# Edits to a minibinder against a tail assembly chaperone

The target was a tail assembly chaperone.

Target sequence: MTTAVEQVTDEIALTTLRDVVAERPGYTYSAPNHMKEDERDASCFYVHKDEDGSLVSAGCAIGVVLHRLGIPLEDLVKEEGCRAYGVVRRFFPNLSQRTYTRFNDMQMSQDDGDPWGLAYAKATGETI

Starting binder sequence: MIVTVTYKGKTHILEIKDRGKRVAVFVIGSEDPDAEYGKDVYASFSKKNFKNRELVYRIVLKQ

The predicted pose of the binder on its target:
Amino acid sequence: MTTAVEQVTDEIALTTLRDVVAERPGYTYSAPNHMKEDERDASCFYVHKDEDGSLVSAGCAIGVVLHRLGIPLEDLVKEEGCRAYGVVRRFFPNLSQRTYTRFNDMQMSQDDGDPWGLAYAKATGETI
Amino acid sequence: MIVTVTYKGKTHILEIKDRGKRVAVFVIGSEDPDAEYGKDVYASFSKKNFKNRELVYRIVLKQ
């Protein structure tokens, strides 16, 4: 919901992350199968595209959170190749550095192949 | 580890972090005035793909 962007606090952002992870705590991120193998391996993608290049959905945990917080897929896709610390800060510049670091740590653990629940626990110290 | 690479005629500075199963690569400096860097540009590679340095540079430096 777009109106939530202006009211996003550290608590709202981190609660949204928790909710996203809780839906699939055992999930290990996988890029779309139609992508070339070397491109699929290069990092997580905030946005998943179909074979025609159309934007289909948010992809990685960070992308899902940002999209639920109101960021359109078209804006997220422009951030591909950038780490979550900077991406979250650009969309929500009023959050704490600790929050940006937690999102970044979540991304790094997810990219290491950790299931979302484990990645979340490493980033926040909280077990789901 | 910080390394300097020349890719397509321009010099870049990369930070490479071994994370166990994967290698994270960050662009922390670039001669290219149009390059995005400064801790934001990043990719993660399996160790197998990290050995293919042309692939690594193509991914992190073509953005």

Nothing was measured in the laboratory: all structures and effects on binding were computed predictions.

## 1. Q63→I

Q63→I lowered the predicted affinity relative to the starting design. Position 63 was the binder's last residue, in a loop, and neither glutamine nor isoleucine made lasting contact with the target. Elsewhere, binder F26 lost its packing against target M108. A hydrophobic residue at the chain end may have shifted the fit indirectly, but no local contact explained the result. Q63 was retained.

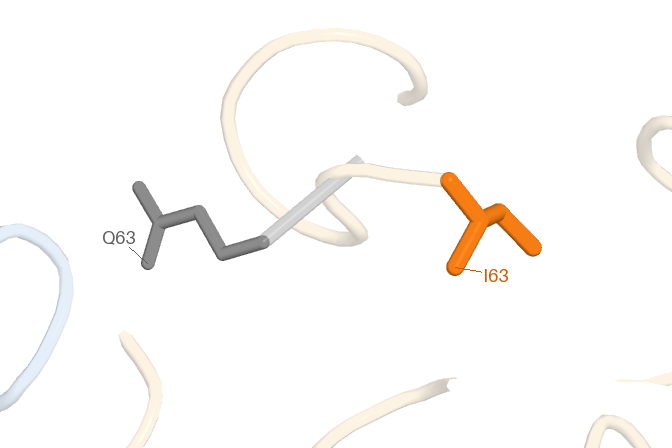
Q63→I, with the old side chain in gray and the new in orange; target residues, blue in the close-ups, were too distant to be drawn here. Throughout, dashed lines are the polar contacts of just the one model drawn; the text follows the consensus of the predictions, so the two can differ.

## 2. S46→N

Predicted affinity was far lower with S46→N. In the starting design, S46 on the binder's fourth strand hydrogen-bonded to target D41 through both its backbone and its side chain. With asparagine, the binder could not be placed reliably on the target. Asparagine can also donate hydrogen bonds, so the likely difficulty was geometric: a short hydroxyl could reach the aspartate alongside the backbone, whereas a longer amide perhaps could not. The edit was discarded.

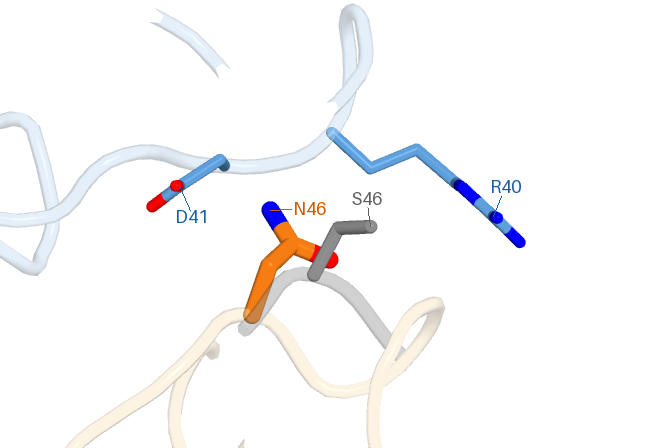
S46→N beside target R40 and D41.

## 3. R19→A

R19→A also gave a much lower predicted affinity than the starting design. From a binder loop, R19 had rested against target M108 and D112 and formed a salt bridge with the latter. Alanine offered neither the reach nor the positive charge, and the variant had no dependable binding arrangement. This patch appeared to suit a long basic side chain, although charge and packing were removed together and could not be weighed separately. R19 stayed.

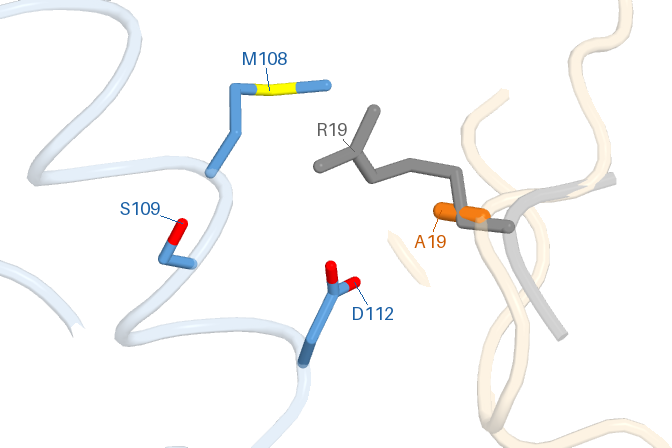
R19→A laid onto the earlier pose, with target M108, S109 and D112.

## 4. Y37→N

Y37→N raised the predicted affinity and became part of the best design so far. Neither residue at this loop position held a steady contact with the target, but the backbone of neighbouring binder G38 gained a hydrogen bond to target R90. Meanwhile, binder Y42, L55 and I59 lost their packing against target M108, D38 and A42, respectively. Asparagine is often comfortable in turns and may have let the loop settle differently, though these mixed changes gave no clear account of the gain.

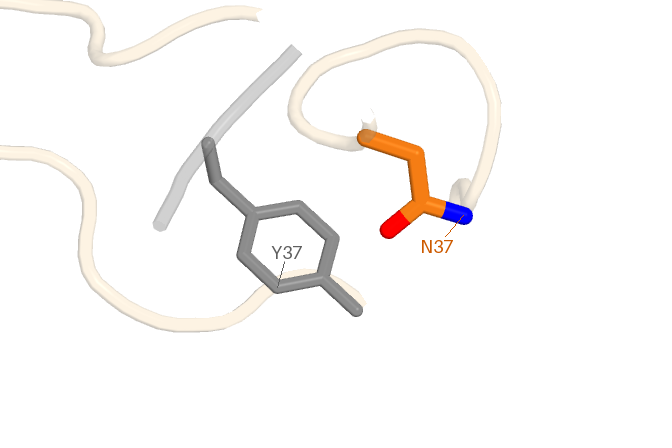
Y37→N, with the old binder laid onto the new pose and no target residue near enough to draw.

## 5. V41→Y

With V41→Y, predicted affinity was higher than in the best design so far, and the edit was carried forward. Valine, in the loop just before the fourth strand, had only grazed target G81 and C82. Tyrosine packed against C82, plausibly because its ring spanned a gap that valine could not fill. Binder Y42, L55 and I59 also recovered the packing lost in the previous trial, although binder D40 lost a salt bridge to target R83.

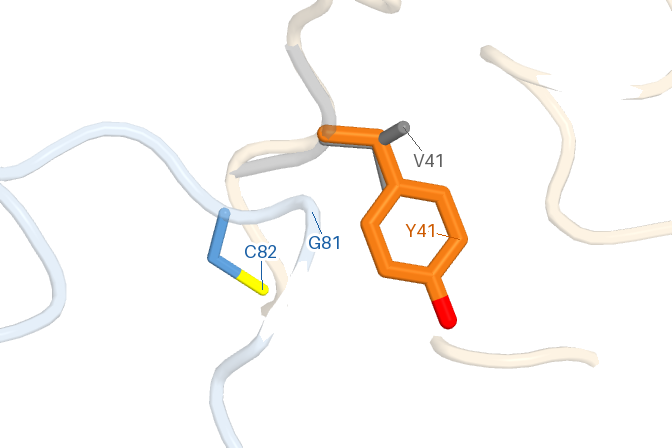
V41→Y next to target G81 and C82.

## 6. K39→E

The charge reversal K39→E increased the predicted affinity and was kept. The loop lysine had formed a salt bridge with target E79 and lain against C82, but it had also sat near the positive charge of target R90. Glutamate made no persistent target contact, while binder K62 gained packing against target G81. Relief of the repulsion from R90 may have outweighed the lost contacts. A salt bridge therefore had to be judged together with the other charges around it.

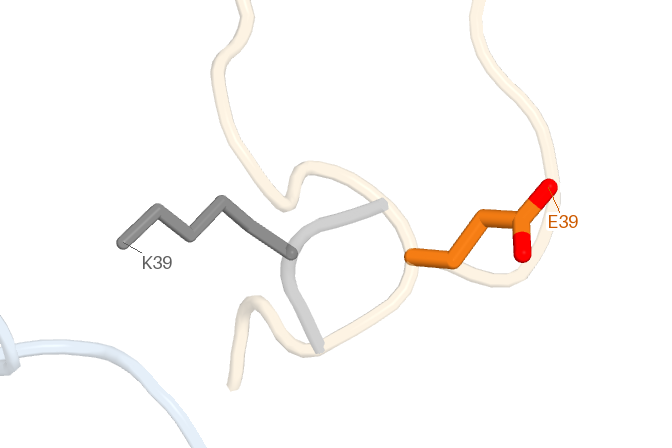
K39→E, with the old binder superimposed on the new pose and no target residue within drawing range.

## 7. T11→E

T11→E left the predicted affinity far below that of the best design so far. T11 lay on the second strand and had no regular contact with the target, yet the variant could not be docked with confidence. No lost interface contact explained this. Threonine favors β-strands more than glutamate does, so the edit may have weakened the binder's own sheet. It was not adopted.

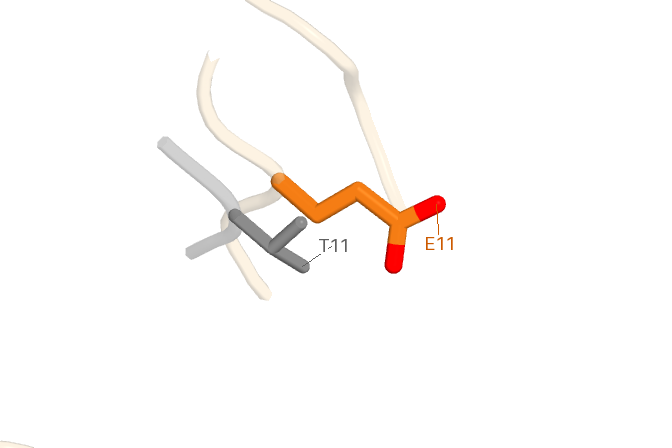
T11→E, with no target residue close enough to show.

## 8. K62→L

A large fall in predicted affinity followed K62→L. Near the binder's C-terminus, K62 had hydrogen-bonded to the backbone of target E80 and packed against G81. The leucine variant had no reliable placement. A leucine side chain cannot donate a hydrogen bond, which suggested that this stretch of exposed target backbone was better served by a long, polar partner. Lysine was retained.

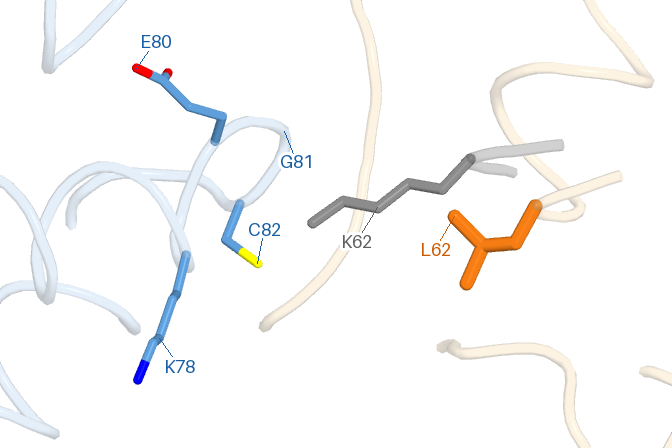
K62→L near target K78, E80, G81 and C82.

## 9. D40→Y

For D40→Y, predicted affinity was much lower. In the best design so far, this loop aspartate touched target C82, shared a backbone hydrogen bond with R83 and formed salt bridges with both R83 and R90. Tyrosine kept the backbone bond, packed against target R83, G86 and R89, and hydrogen-bonded to R89. The salt bridges disappeared, however, as did the packing of binder K62 against target G81. The new contacts apparently could not replace a negative charge between two arginines, and D40 remained.

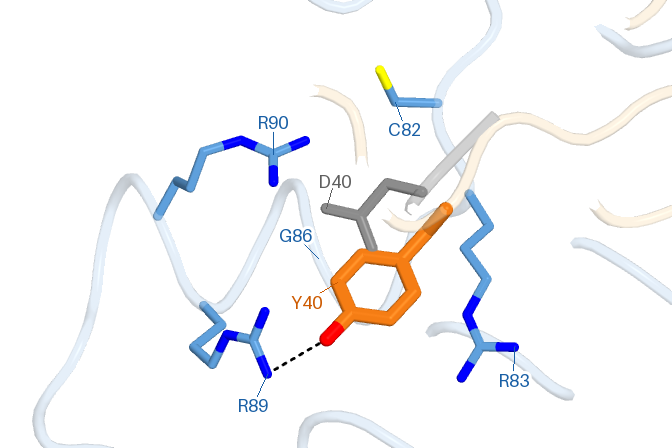
D40→Y among target C82, R83, G86, R89 and R90.

## 10. H12→K

H12→K sharply lowered the predicted affinity and was rejected. Like T11, H12 belonged to the second strand and made no sustained target contact, and its replacement left the binding arrangement uncertain. The contacts offered no explanation. Taken with trial 7, the result suggested that this strand mattered indirectly, perhaps by supporting the fold.

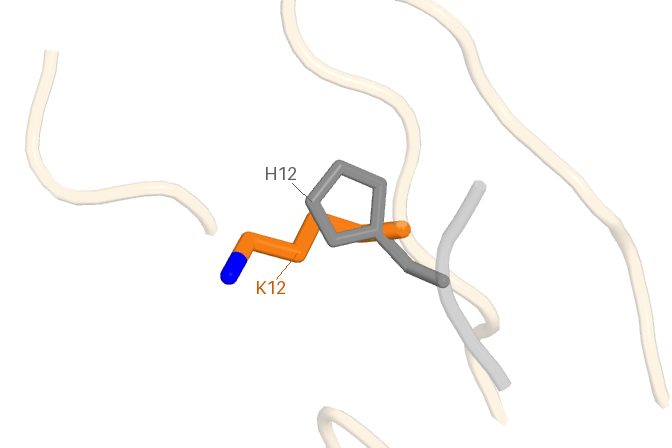
H12→K, with the target too distant for any of its residues to appear.

## 11. S46→Y

Predicted affinity dropped far below that of the best design so far with S46→Y. Serine had still been making its backbone and side-chain hydrogen bonds to target D41, whereas tyrosine yielded no trustworthy complex. Tyrosine retains a hydroxyl but carries it at the end of a bulky ring. Since asparagine had also fared badly, small size and exact hydroxyl placement seemed more important than polarity alone. S46 was kept.

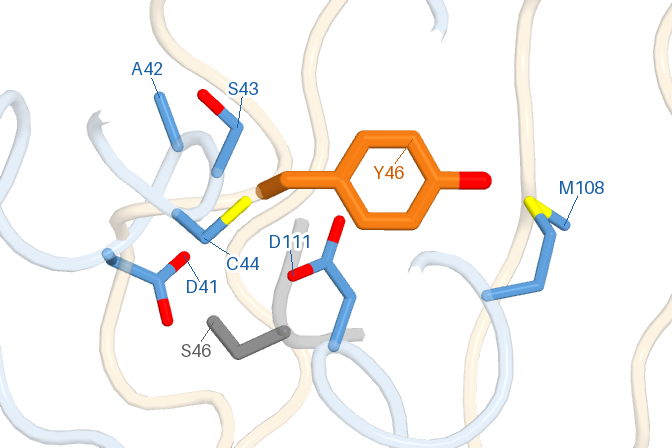
S46→Y laid onto the earlier pose, with target residues including D41, A42, S43 and D111.

## 12. S44→H

S44→H produced a much lower predicted affinity. On the fourth strand, S44 shared a backbone hydrogen bond with target A42. Histidine preserved that bond and added packing against target D111. Binder R58 gained a salt bridge to target D38, while binder R22 lost its packing against target D112. The ring may have crowded the region where R22 met the target's aspartates, although the contacts did not readily explain so large a loss. Serine stayed in place.

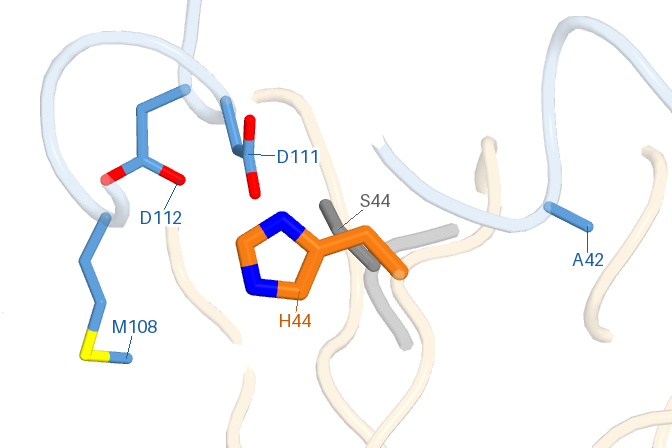
S44→H with target A42, M108, D111 and D112.

## 13. Y41→K

Y41→K lowered the predicted affinity, so tyrosine was retained. Lysine still lay against target C82, and binder N37 and Y42 gained packing against target C82 and D111, respectively. Binder K62, however, lost both its hydrogen bond to target E80 and its contact with G81. Tyrosine had now outperformed both valine and lysine, suggesting that a broad, rigid ring suited this target loop better than a short or a flexible side chain.

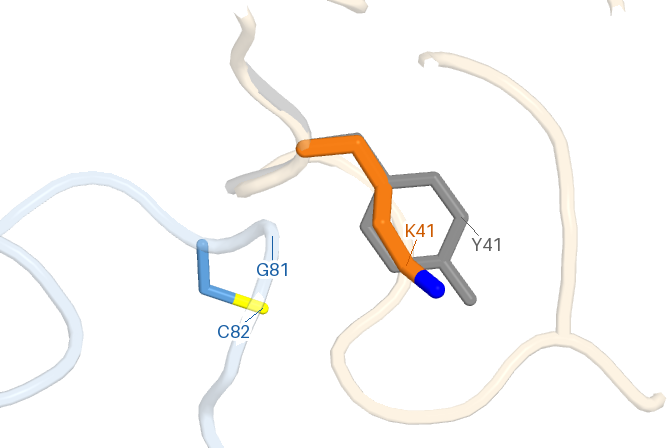
Y41→K beside target G81 and C82.

## 14. R58→A

The predicted affinity of the R58→A variant was far lower, and the edit was dropped. R58, on the second helix, had no steady target contact in the best design so far, but alanine left the binder without a well-defined position on the target. The arginine had formed a salt bridge with target D38 in the starting design and in trial 12. It may have supplied intermittent attraction or supported the binder's structure; the contacts did not settle which.

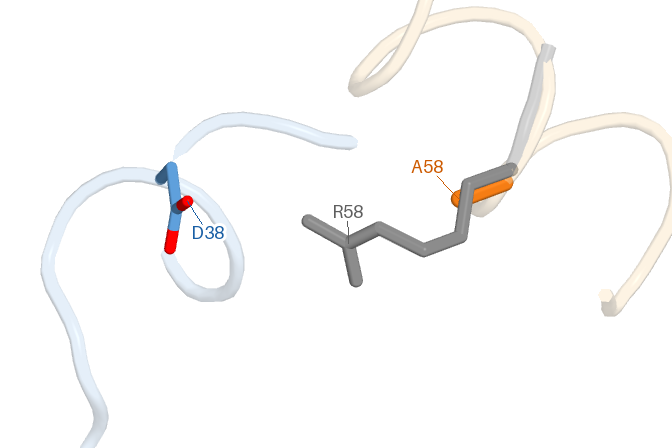
R58→A superimposed on the earlier pose, with target D38.

## 15. F45→K

F45→K greatly reduced the predicted affinity. F45, on the fourth strand, only brushed target D41 and A42, yet no convincing complex was obtained with lysine. Such light contact seemed insufficient to explain the loss. The phenylalanine may instead have secured this strand against the rest of the binder, a hydrophobic role for which lysine would be poorly suited. F45 was retained.

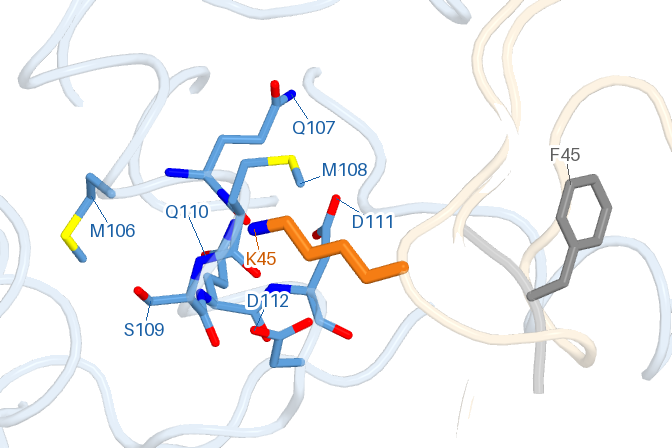
F45→K laid onto the earlier pose, with target residues M106 through D112.

## 16. G38→V

Predicted affinity was higher with G38→V, and the edit was kept. Neither glycine nor valine at this loop position contacted the target consistently, although binder S44 gained packing against target S43. Valine restricts the backbone more than glycine and may have steadied the loop leading into the fourth strand, but no direct contact accounted for the improvement.

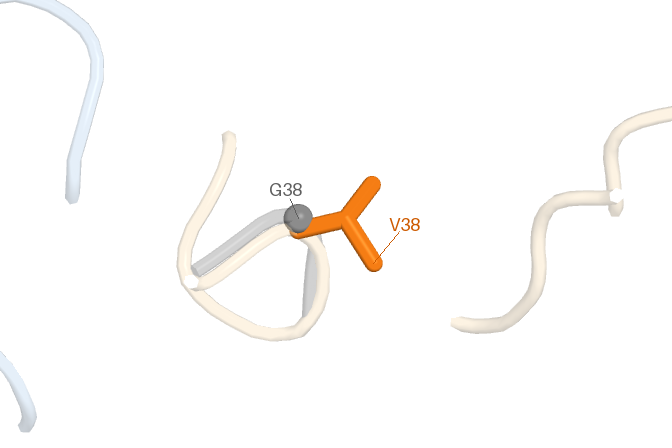
G38→V, with no target residue near enough to be included.

## The final design and what the predictions favored

The best design overall carried Y37→N + G38→V + K39→E + V41→Y. Its predicted affinity was far higher than that of the starting design, and its interface was modelled with confidence.

Final binder sequence: MIVTVTYKGKTHILEIKDRGKRVAVFVIGSEDPDAENVEDYYASFSKKNFKNRELVYRIVLKQ

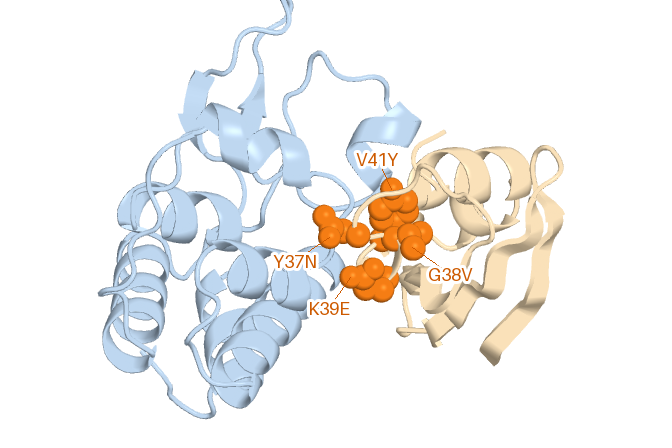
The final complex, with the target in pale blue, the binder in pale orange and the side chains that differ from the start as orange spheres.

All the retained edits lay in one loop, which carried much of the modelled interface together with the fourth strand. In that loop, the predictions favored an acidic residue at binder position 40, facing target R83 and R90, and an aromatic ring at 41, against target C82. They also preferred glutamate to lysine at 39, valine to glycine at 38, and asparagine to tyrosine at 37, where N37 hydrogen-bonded to target R90 in the final complex.

Along the strand, serine was favored at 44 and 46, the latter hydrogen-bonding to target D41. Long basic side chains were preferred at binder position 19, beside target M108 and D112, and at 62, beside the backbone of target E80.

Other contacts were never tested by an edit. Binder R22 engaged target D41, D111 and D112, binder Y42 hydrogen-bonded to target G81 and D111, and binder N49 bonded to target D41. Binder F26 packed against target R83 and M108, while binder L55 and I59 met target D38 and A42, respectively.

The predictions argued against enlarging either serine, removing the charges at 19, 40 or 62, or placing isoleucine at the C-terminus. They also favored preserving T11, H12, F45 and R58, where the replacements tried were very costly despite little or no direct contact with the target.